User: A proline flanked by isoleucines marks a loop in the binding site of this target, a Trm112 family protein from Pseudomonadota. Mutations are made in an 80-residue minibinder.

Target: MDTKHLDMIVCPVTKSPLQHLDSERLAQMNTAIDAGGVHNHAEQSVSESLGEALVTHDGRVIYPIVDGIPILLEEESIDWNQIVE

Starting binder: MIEILKEFIEALKKGDRRAIIKVIKKAWKELKKFYKISKLDIALFFQYHAREGKKMIKEGKEEEFLELLRKEMQNFLKSQ

Predicted complex (target, then binder):
Amino acid sequence: MDTKHLDMIVCPVTKSPLQHLDSERLAQMNTAIDAGGVHNHAEQSVSESLGEALVTHDGRVIYPIVDGIPILLEEESIDWNQIVE
Amino acid sequence: MIEILKEFIEALKKGDRRAIIKVIKKAWKELKKFYKISKLDIALFFQYHAREGKKMIKEGKEEEFLELLRKEMQNFLKSQ
Repeated sequence: MDTKHLDMIVCPVTKSPLQHLDSERLAQMNTAIDAGGVHNHAEQSVSESLGEALVTHDGRVIYPIVDGIPILLEEESIDWNQIVE
Repeated sequence: MIEILKEFIEALKKGDRRAIIKVIKKAWKELKKFYKISKLDIALFFQYHAREGKKMIKEGKEEEFLELLRKEMQNFLKSQ
């Protein structure tokens, strides 16, 4: 995703700025996705690993990027606490 | 363009992110022929309107939402 517009991209719920999910956390999330234990906010299973994602500054809420398109929908968001527990 | 906006409304009714992504890509393919506009700009336009749009559709205001989208798309394109 082109990063020069990133400061215009905000969480659709809180209106807070989003940042790229770093590669270490992305790998942890993808490991958990491959194991089959990850659900989005709509309680749908997440079955495809992510090439990119955005996260709130507190590190809590993850929004996927698919084909260079940020999916800024609360129902598609992933709670980071699933990944570390 | 009105047909693409109608497709967006149908995607919101389904609650299907893949349908929303398809609408964004379809809109971008058409608009990039005439405007200097990125896929991201179009994605932000549609997703900005998604939350209020879902509310308006549930309230039976689908036609009002379509007209809002049409006006907002015209304004968005004029700024490009």

How does the binder meet that proline, P70?

Reply: Binder helix 3 lies against it, while helix 2 reaches neighbouring target residues V66, I69 and I71. All structures and outcomes here are computed, not measured.

User: The first design combines R17P, I21M and K39M. R17 forms a salt bridge with target E76, I21 touches target V66 and I71, and K39 meets target I69 and D67's backbone. Does predicted affinity go up or down?

Reply: Down, and no reliable bound structure emerges. Proline may disturb helix 2, but the mutations cannot be judged separately. The starting binder remains the current lead.

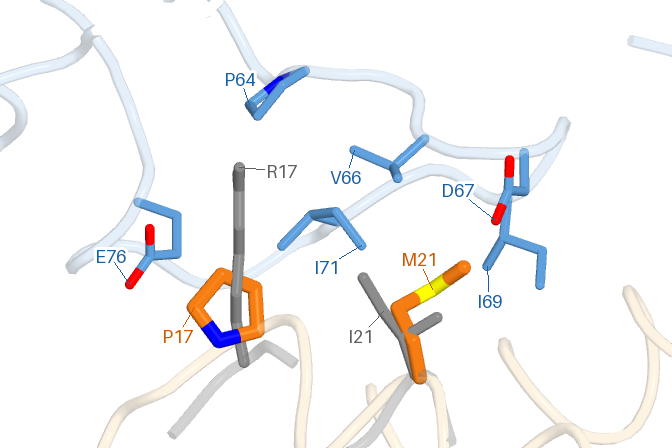
I21M and R17P near target V66, I71 and E76, with old side chains gray, new ones orange and target residues blue. In every panel, a dashed line is a polar contact in that particular model; only those that persist from model to model count as bonds in the text.

User: Does R17V alone, replacing that partner of target E76, strengthen or weaken the modelled complex?

Reply: Strengthens it, making this the current lead. V17 loses the salt bridge but rests against target I71 and E76. Nonpolar contact apparently outweighs an exposed charge pair here.

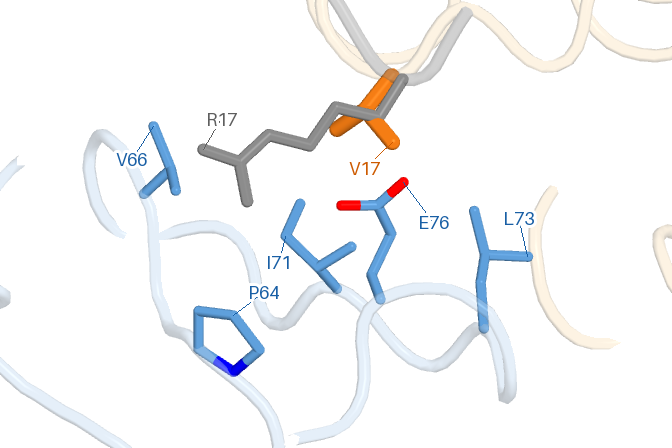
R17V beside target I71 and E76.

User: Characterise I24V, A43P, A50P and R51T together. I24 contacts target I69, the alanines graze target I69 and L73, and R51 hydrogen-bonds to target P12's backbone.

Reply: Unfavourable: predicted binding suffers, and the binder's placement becomes uncertain. Prolines lack the backbone NH that helices rely on, so they plausibly disrupt helix 3.

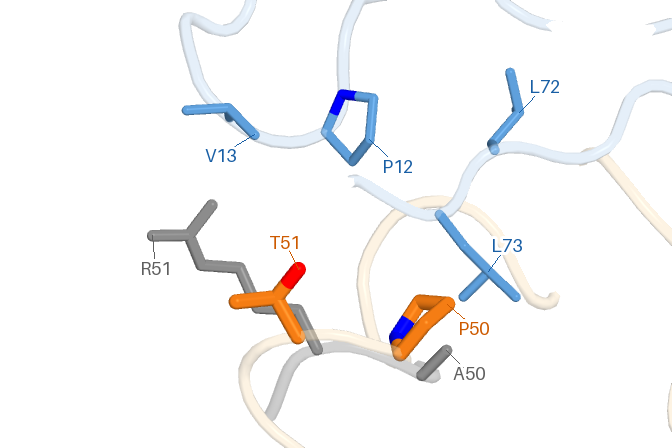
R51T and A50P near target P12, V13 and L73.

User: Do K32S, L40V and F46L sacrifice binding strength? Only L40 has steady contacts, with target H5 and P70.

Reply: No, predicted strength improves, and all are kept. V40 retains those neighbours and adds target M1, while binder L44 settles against target I9. Valine may fit better, though the other mutations could contribute without touching the target.

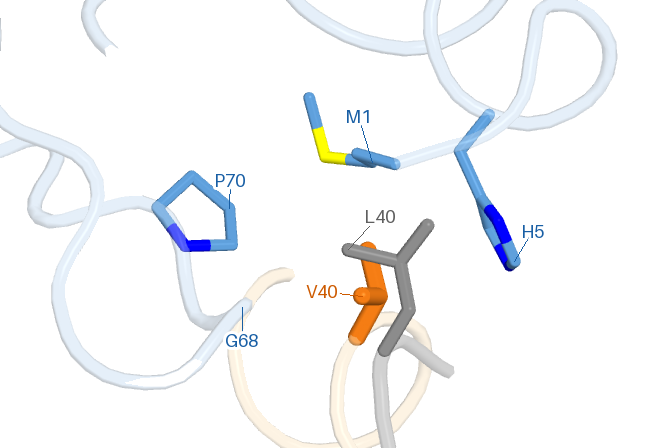
L40V among target M1, H5 and P70.

User: What is your best estimate for I21S, K25E, L44K and Q47M? I21 touches target V66 and I71, K25 pairs with target D67, L44 contacts target I9, and Q47 hydrogen-bonds to the target backbone at P70 and L72.

Reply: Binding weakens, by this prediction, so none is kept. S21 bonds to target V66's backbone but loses I71, E25 forfeits the salt bridge, and K44 only brushes target M8 and L72. M47 lies along target P70 to L73, but cannot make glutamine's hydrogen bonds. Any of these losses could matter.

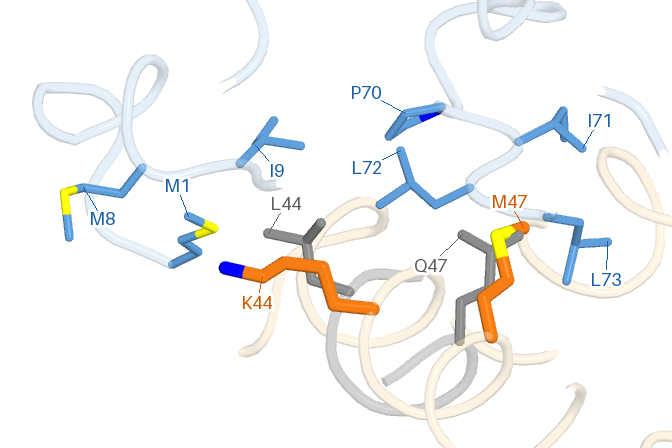
Q47M and L44K near target M8, I9 and P70 to L73.

User: Any binding penalty from I20V with K39L? I20 grazes target L73, and K39 lies against target I69.

Reply: None; the prediction is a bonus, and both carry forward. V20 contacts target L73 more fully, and L39 stays on I69. Leucine probably suits that hydrophobic neighbour better than lysine, though neither mutation is isolated.

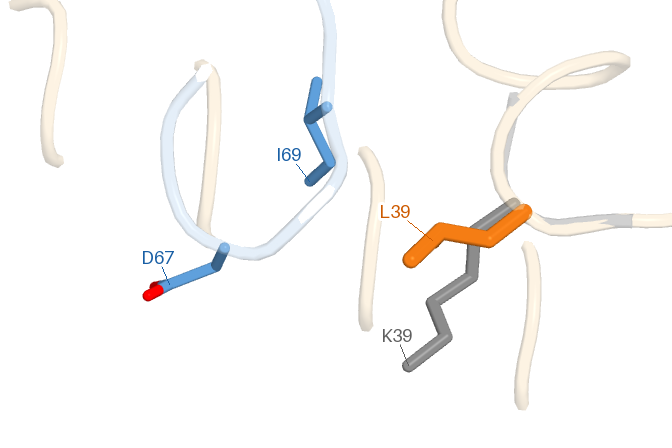
K39L near target D67 and I69.

User: D41 hydrogen-bonds to target H5, and L44 touches target I9. Do D41S and L44V push affinity up or down?

Reply: Up, in the model, so both join the current lead. S41 and V44 meet target M8, and V44 keeps I9. Binder Q47 gains target L73 and Y48 gains target V10 and L72, although R51 loses a salt bridge to target E74. Smaller side chains may let helix 3 sit closer.

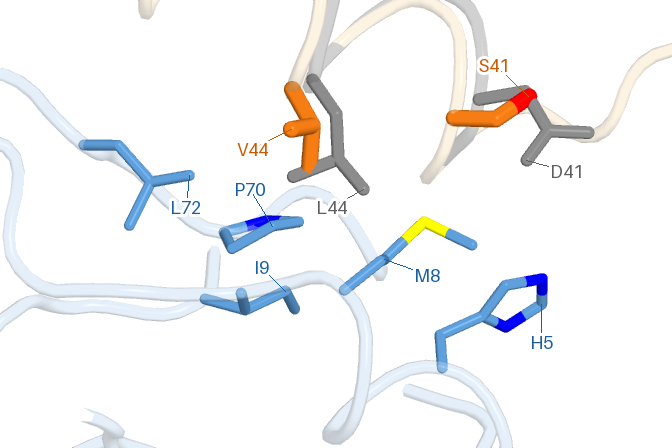
L44V and D41S beside target H5, M8 and I9.

User: Do A43V, V44H and R51N strengthen or weaken the complex? A43 skims target I69 and P70, V44 contacts target M8 and I9, and R51 brushes target P12, V13 and E74.

Reply: They weaken it greatly, as modelled, and are dropped. V43 presses on target I69 and P70, and N51 bonds to the target backbone at L72 and E74. But H44 hardly reaches target M8, and binder L39 loses target I69. Extra bulk may dislodge helix 3.

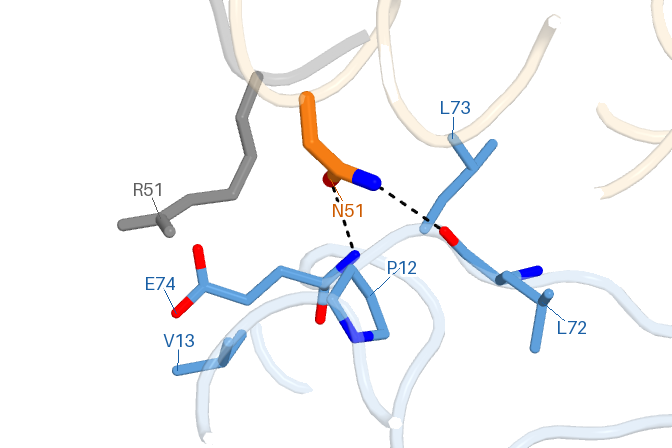
R51N near target P12, L72, L73 and E74.

User: Characterise R18Q, Q47N, Y48F and A50Y. R18 has no steady partner, Q47 bonds to target P70 and L72, Y48 bonds to target V10 and touches L72, and A50 grazes target L73.

Reply: Very unfavourable for predicted binding, so the current lead stands. Y50 contacts target L73, F48 loses its partners, and N47 merely touches target L72. Asparagine may be too short to reach the backbone groups that glutamine binds.

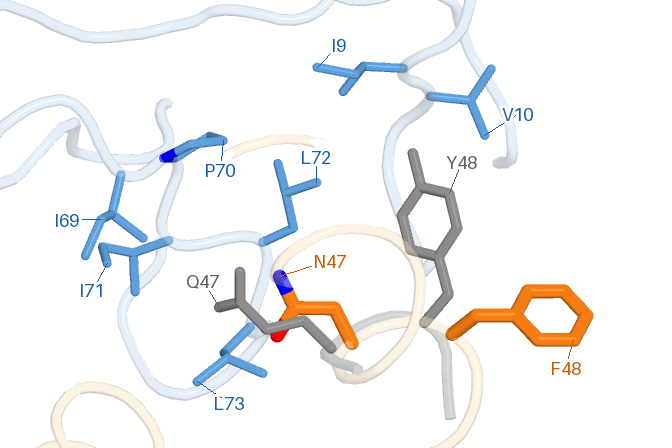
Q47N and Y48F near target V10, P70 and L72.

User: Do A43L and Q47Y sacrifice strength? A43 skims target I69 and P70, beside Q47's bonds to target P70 and L72.

Reply: Yes, much predicted strength is lost, and both are discarded. L43 contacts target P70, and Y47 keeps the hydrogen bond there but not at L72. Binder V40 loses target M1 and P70 while gaining M8, suggesting that the larger residues shift the helix.

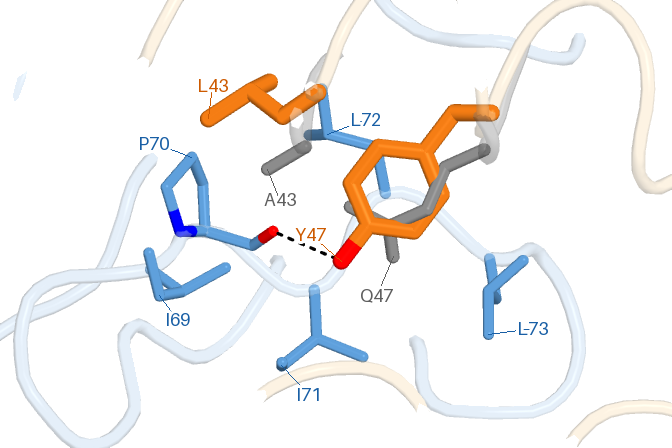
Q47Y and A43L along target I69 to L73.

User: What is your estimate for I21R, V40A, A43N and Q47E? I21 touches target V66 and I71, V40 touches target M1, H5 and P70, A43 skims target I69 and P70, and Q47 binds the target backbone.

Reply: Predicted binding weakens sharply, with no dependable pose, so nothing carries forward. Arginine brings charge to a hydrophobic patch, and glutamate lacks glutamine's hydrogen-bond donor. Either could contribute.

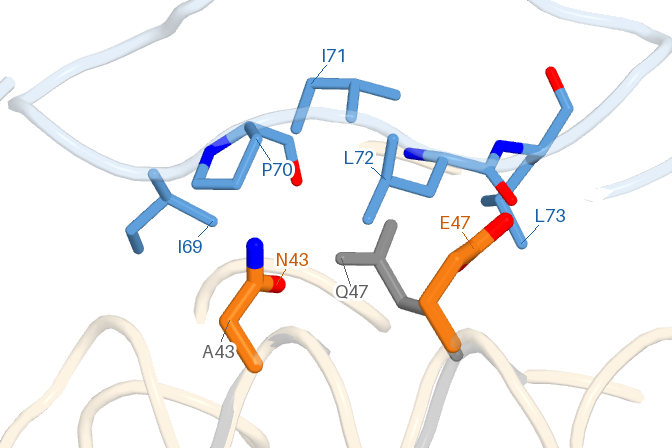
Q47E and A43N, overlaid on the earlier pose, near target I69 to L73.

User: Any penalty from R18Y, Y48S, K54M and E59Q? Y48 contacts target V10 and L72, K54 pairs with target E75, and the others lack steady partners.

Reply: None; a predicted gain makes this the current lead. Y18 grazes target E48, and S48, M54 and Q59 have no lasting partners. Binder R51 regains its salt bridge to target E74, but the contacts do not clearly explain the gain.

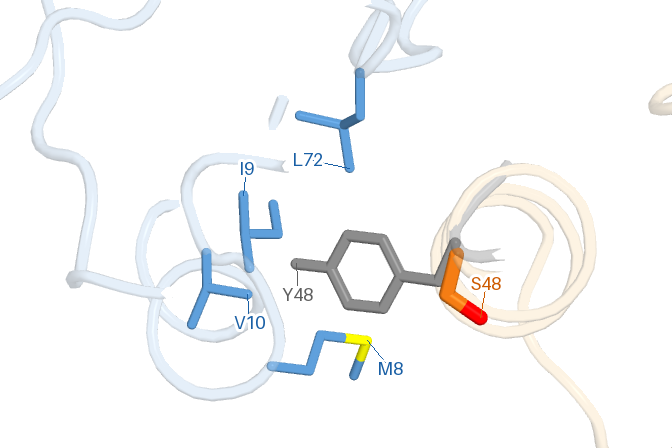
Y48S near target V10 and L72.

User: L39 rests on target I69, and V40 now touches target M1, H5, M8, I9 and P70. Do L39F and V40A move affinity up or down?

Reply: Far down, by prediction, without a trustworthy bound arrangement. Both are dropped. Alanine may underfill valine's niche, or phenylalanine may crowd the target loop.

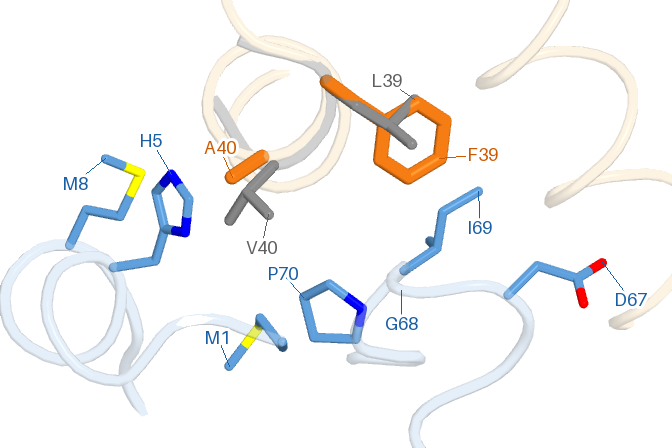
V40A and L39F, overlaid on the earlier pose, near target M8, I69 and P70.

User: K25 touches target I69 and forms a salt bridge with D67. Does K25R strengthen or weaken the complex?

Reply: Neither, appreciably, in the model, so lysine stays. R25 trades those contacts for a hydrogen bond to target D67's backbone, apparently an even exchange.

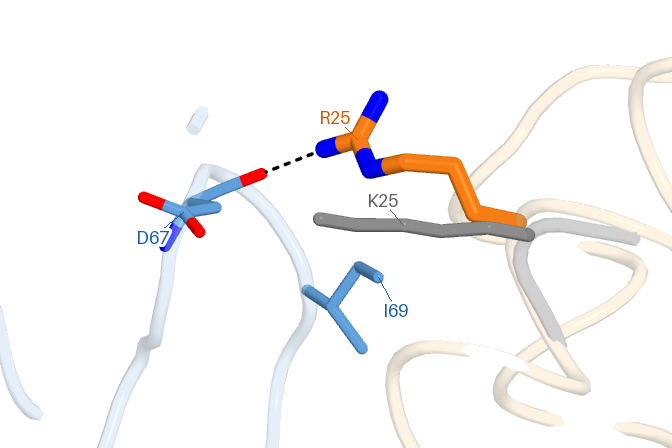
K25R beside target D67 and I69.

User: Characterise Q47H alone. Q47 bonds to the target backbone at P70 and L72, and touches L72 and L73.

Reply: Strongly unfavourable for predicted binding, so it is not kept. H47 still touches target L72 and L73, but the hydrogen bonds vanish and binder V20 loses target L73. Glutamine's amide both donates and accepts hydrogen bonds, with a reach and geometry that no replacement tried seems to match.

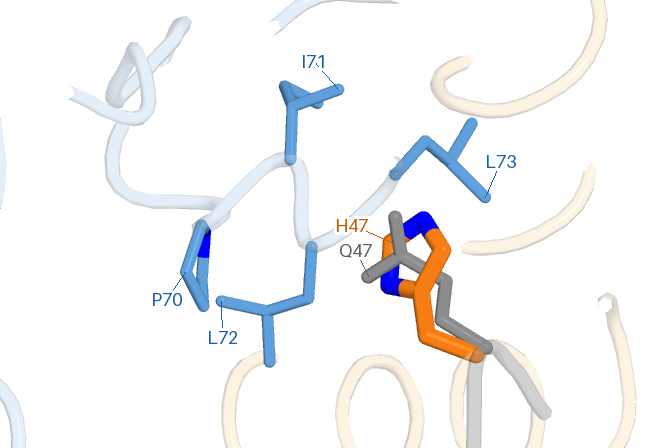
Q47H beside target P70, L72 and L73.

User: Do L39E, A43L and R51M sacrifice strength? L39 contacts target I69, A43 grazes it, and R51 pairs with target E74.

Reply: Yes, heavily, in the prediction, and no convincing pose remains. Possible causes are negative charge near target I69 and D67, crowding at binder position 43, and removal of the salt bridge partner.

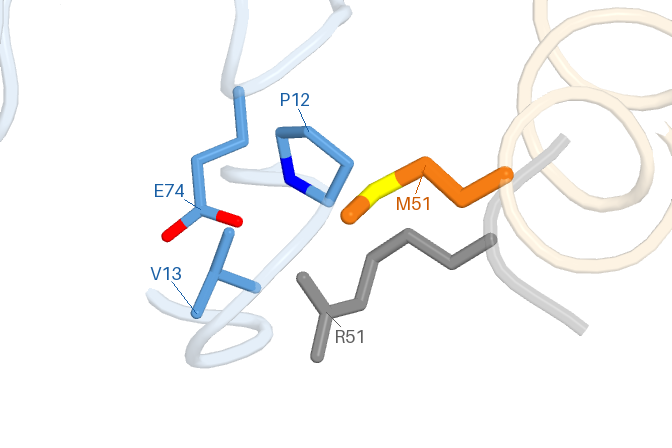
R51M near target P12, V13 and E74.

User: Which design is best overall, and what does this target want?

Reply: The design that adds R18Y, Y48S, K54M and E59Q to the earlier R17V, K32S, L40V, F46L, I20V, K39L, D41S and L44V. It is predicted to bind far better than the start, with a confidently modelled interface.

Final binder: MIEILKEFIEALKKGDVYAVIKVIKKAWKELSKFYKISLVSIAVFLQSHAREGMKMIKQGKEEEFLELLRKEMQNFLKSQ

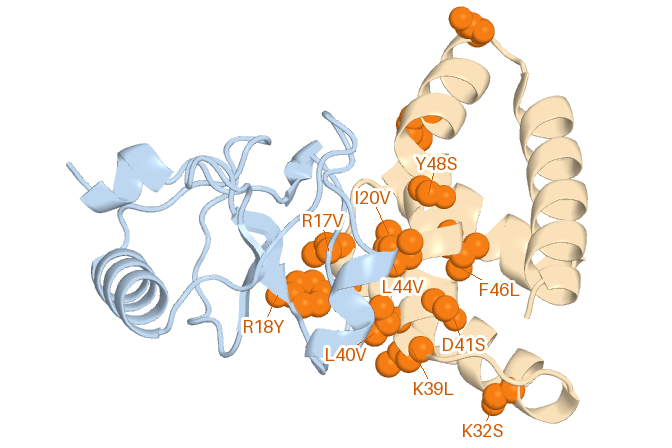
The final complex, with the target pale blue, the binder pale orange and side chains that differ from the start as orange spheres.

The predictions favour glutamine at binder position 47, hydrogen-bonded to the target backbone at P70 and L72, surrounded by aliphatic side chains. On helix 2, V17, V20, I21 and I24 cover target V66, I69, I71 and L73. On helix 3, L39 meets target I69, V40 nestles between P70 and the target's N-terminal residues, and compact S41 and V44 meet target M8. At the edges, lysine or arginine at 25 suits target D67, and R51 pairs with target E74.

The predictions disfavour replacing Q47. Less certainly, since these mutations come in groups, they also disfavour helix prolines, anything larger than alanine at 43, alanine at 40, and charged residues at 21, 39 or 44.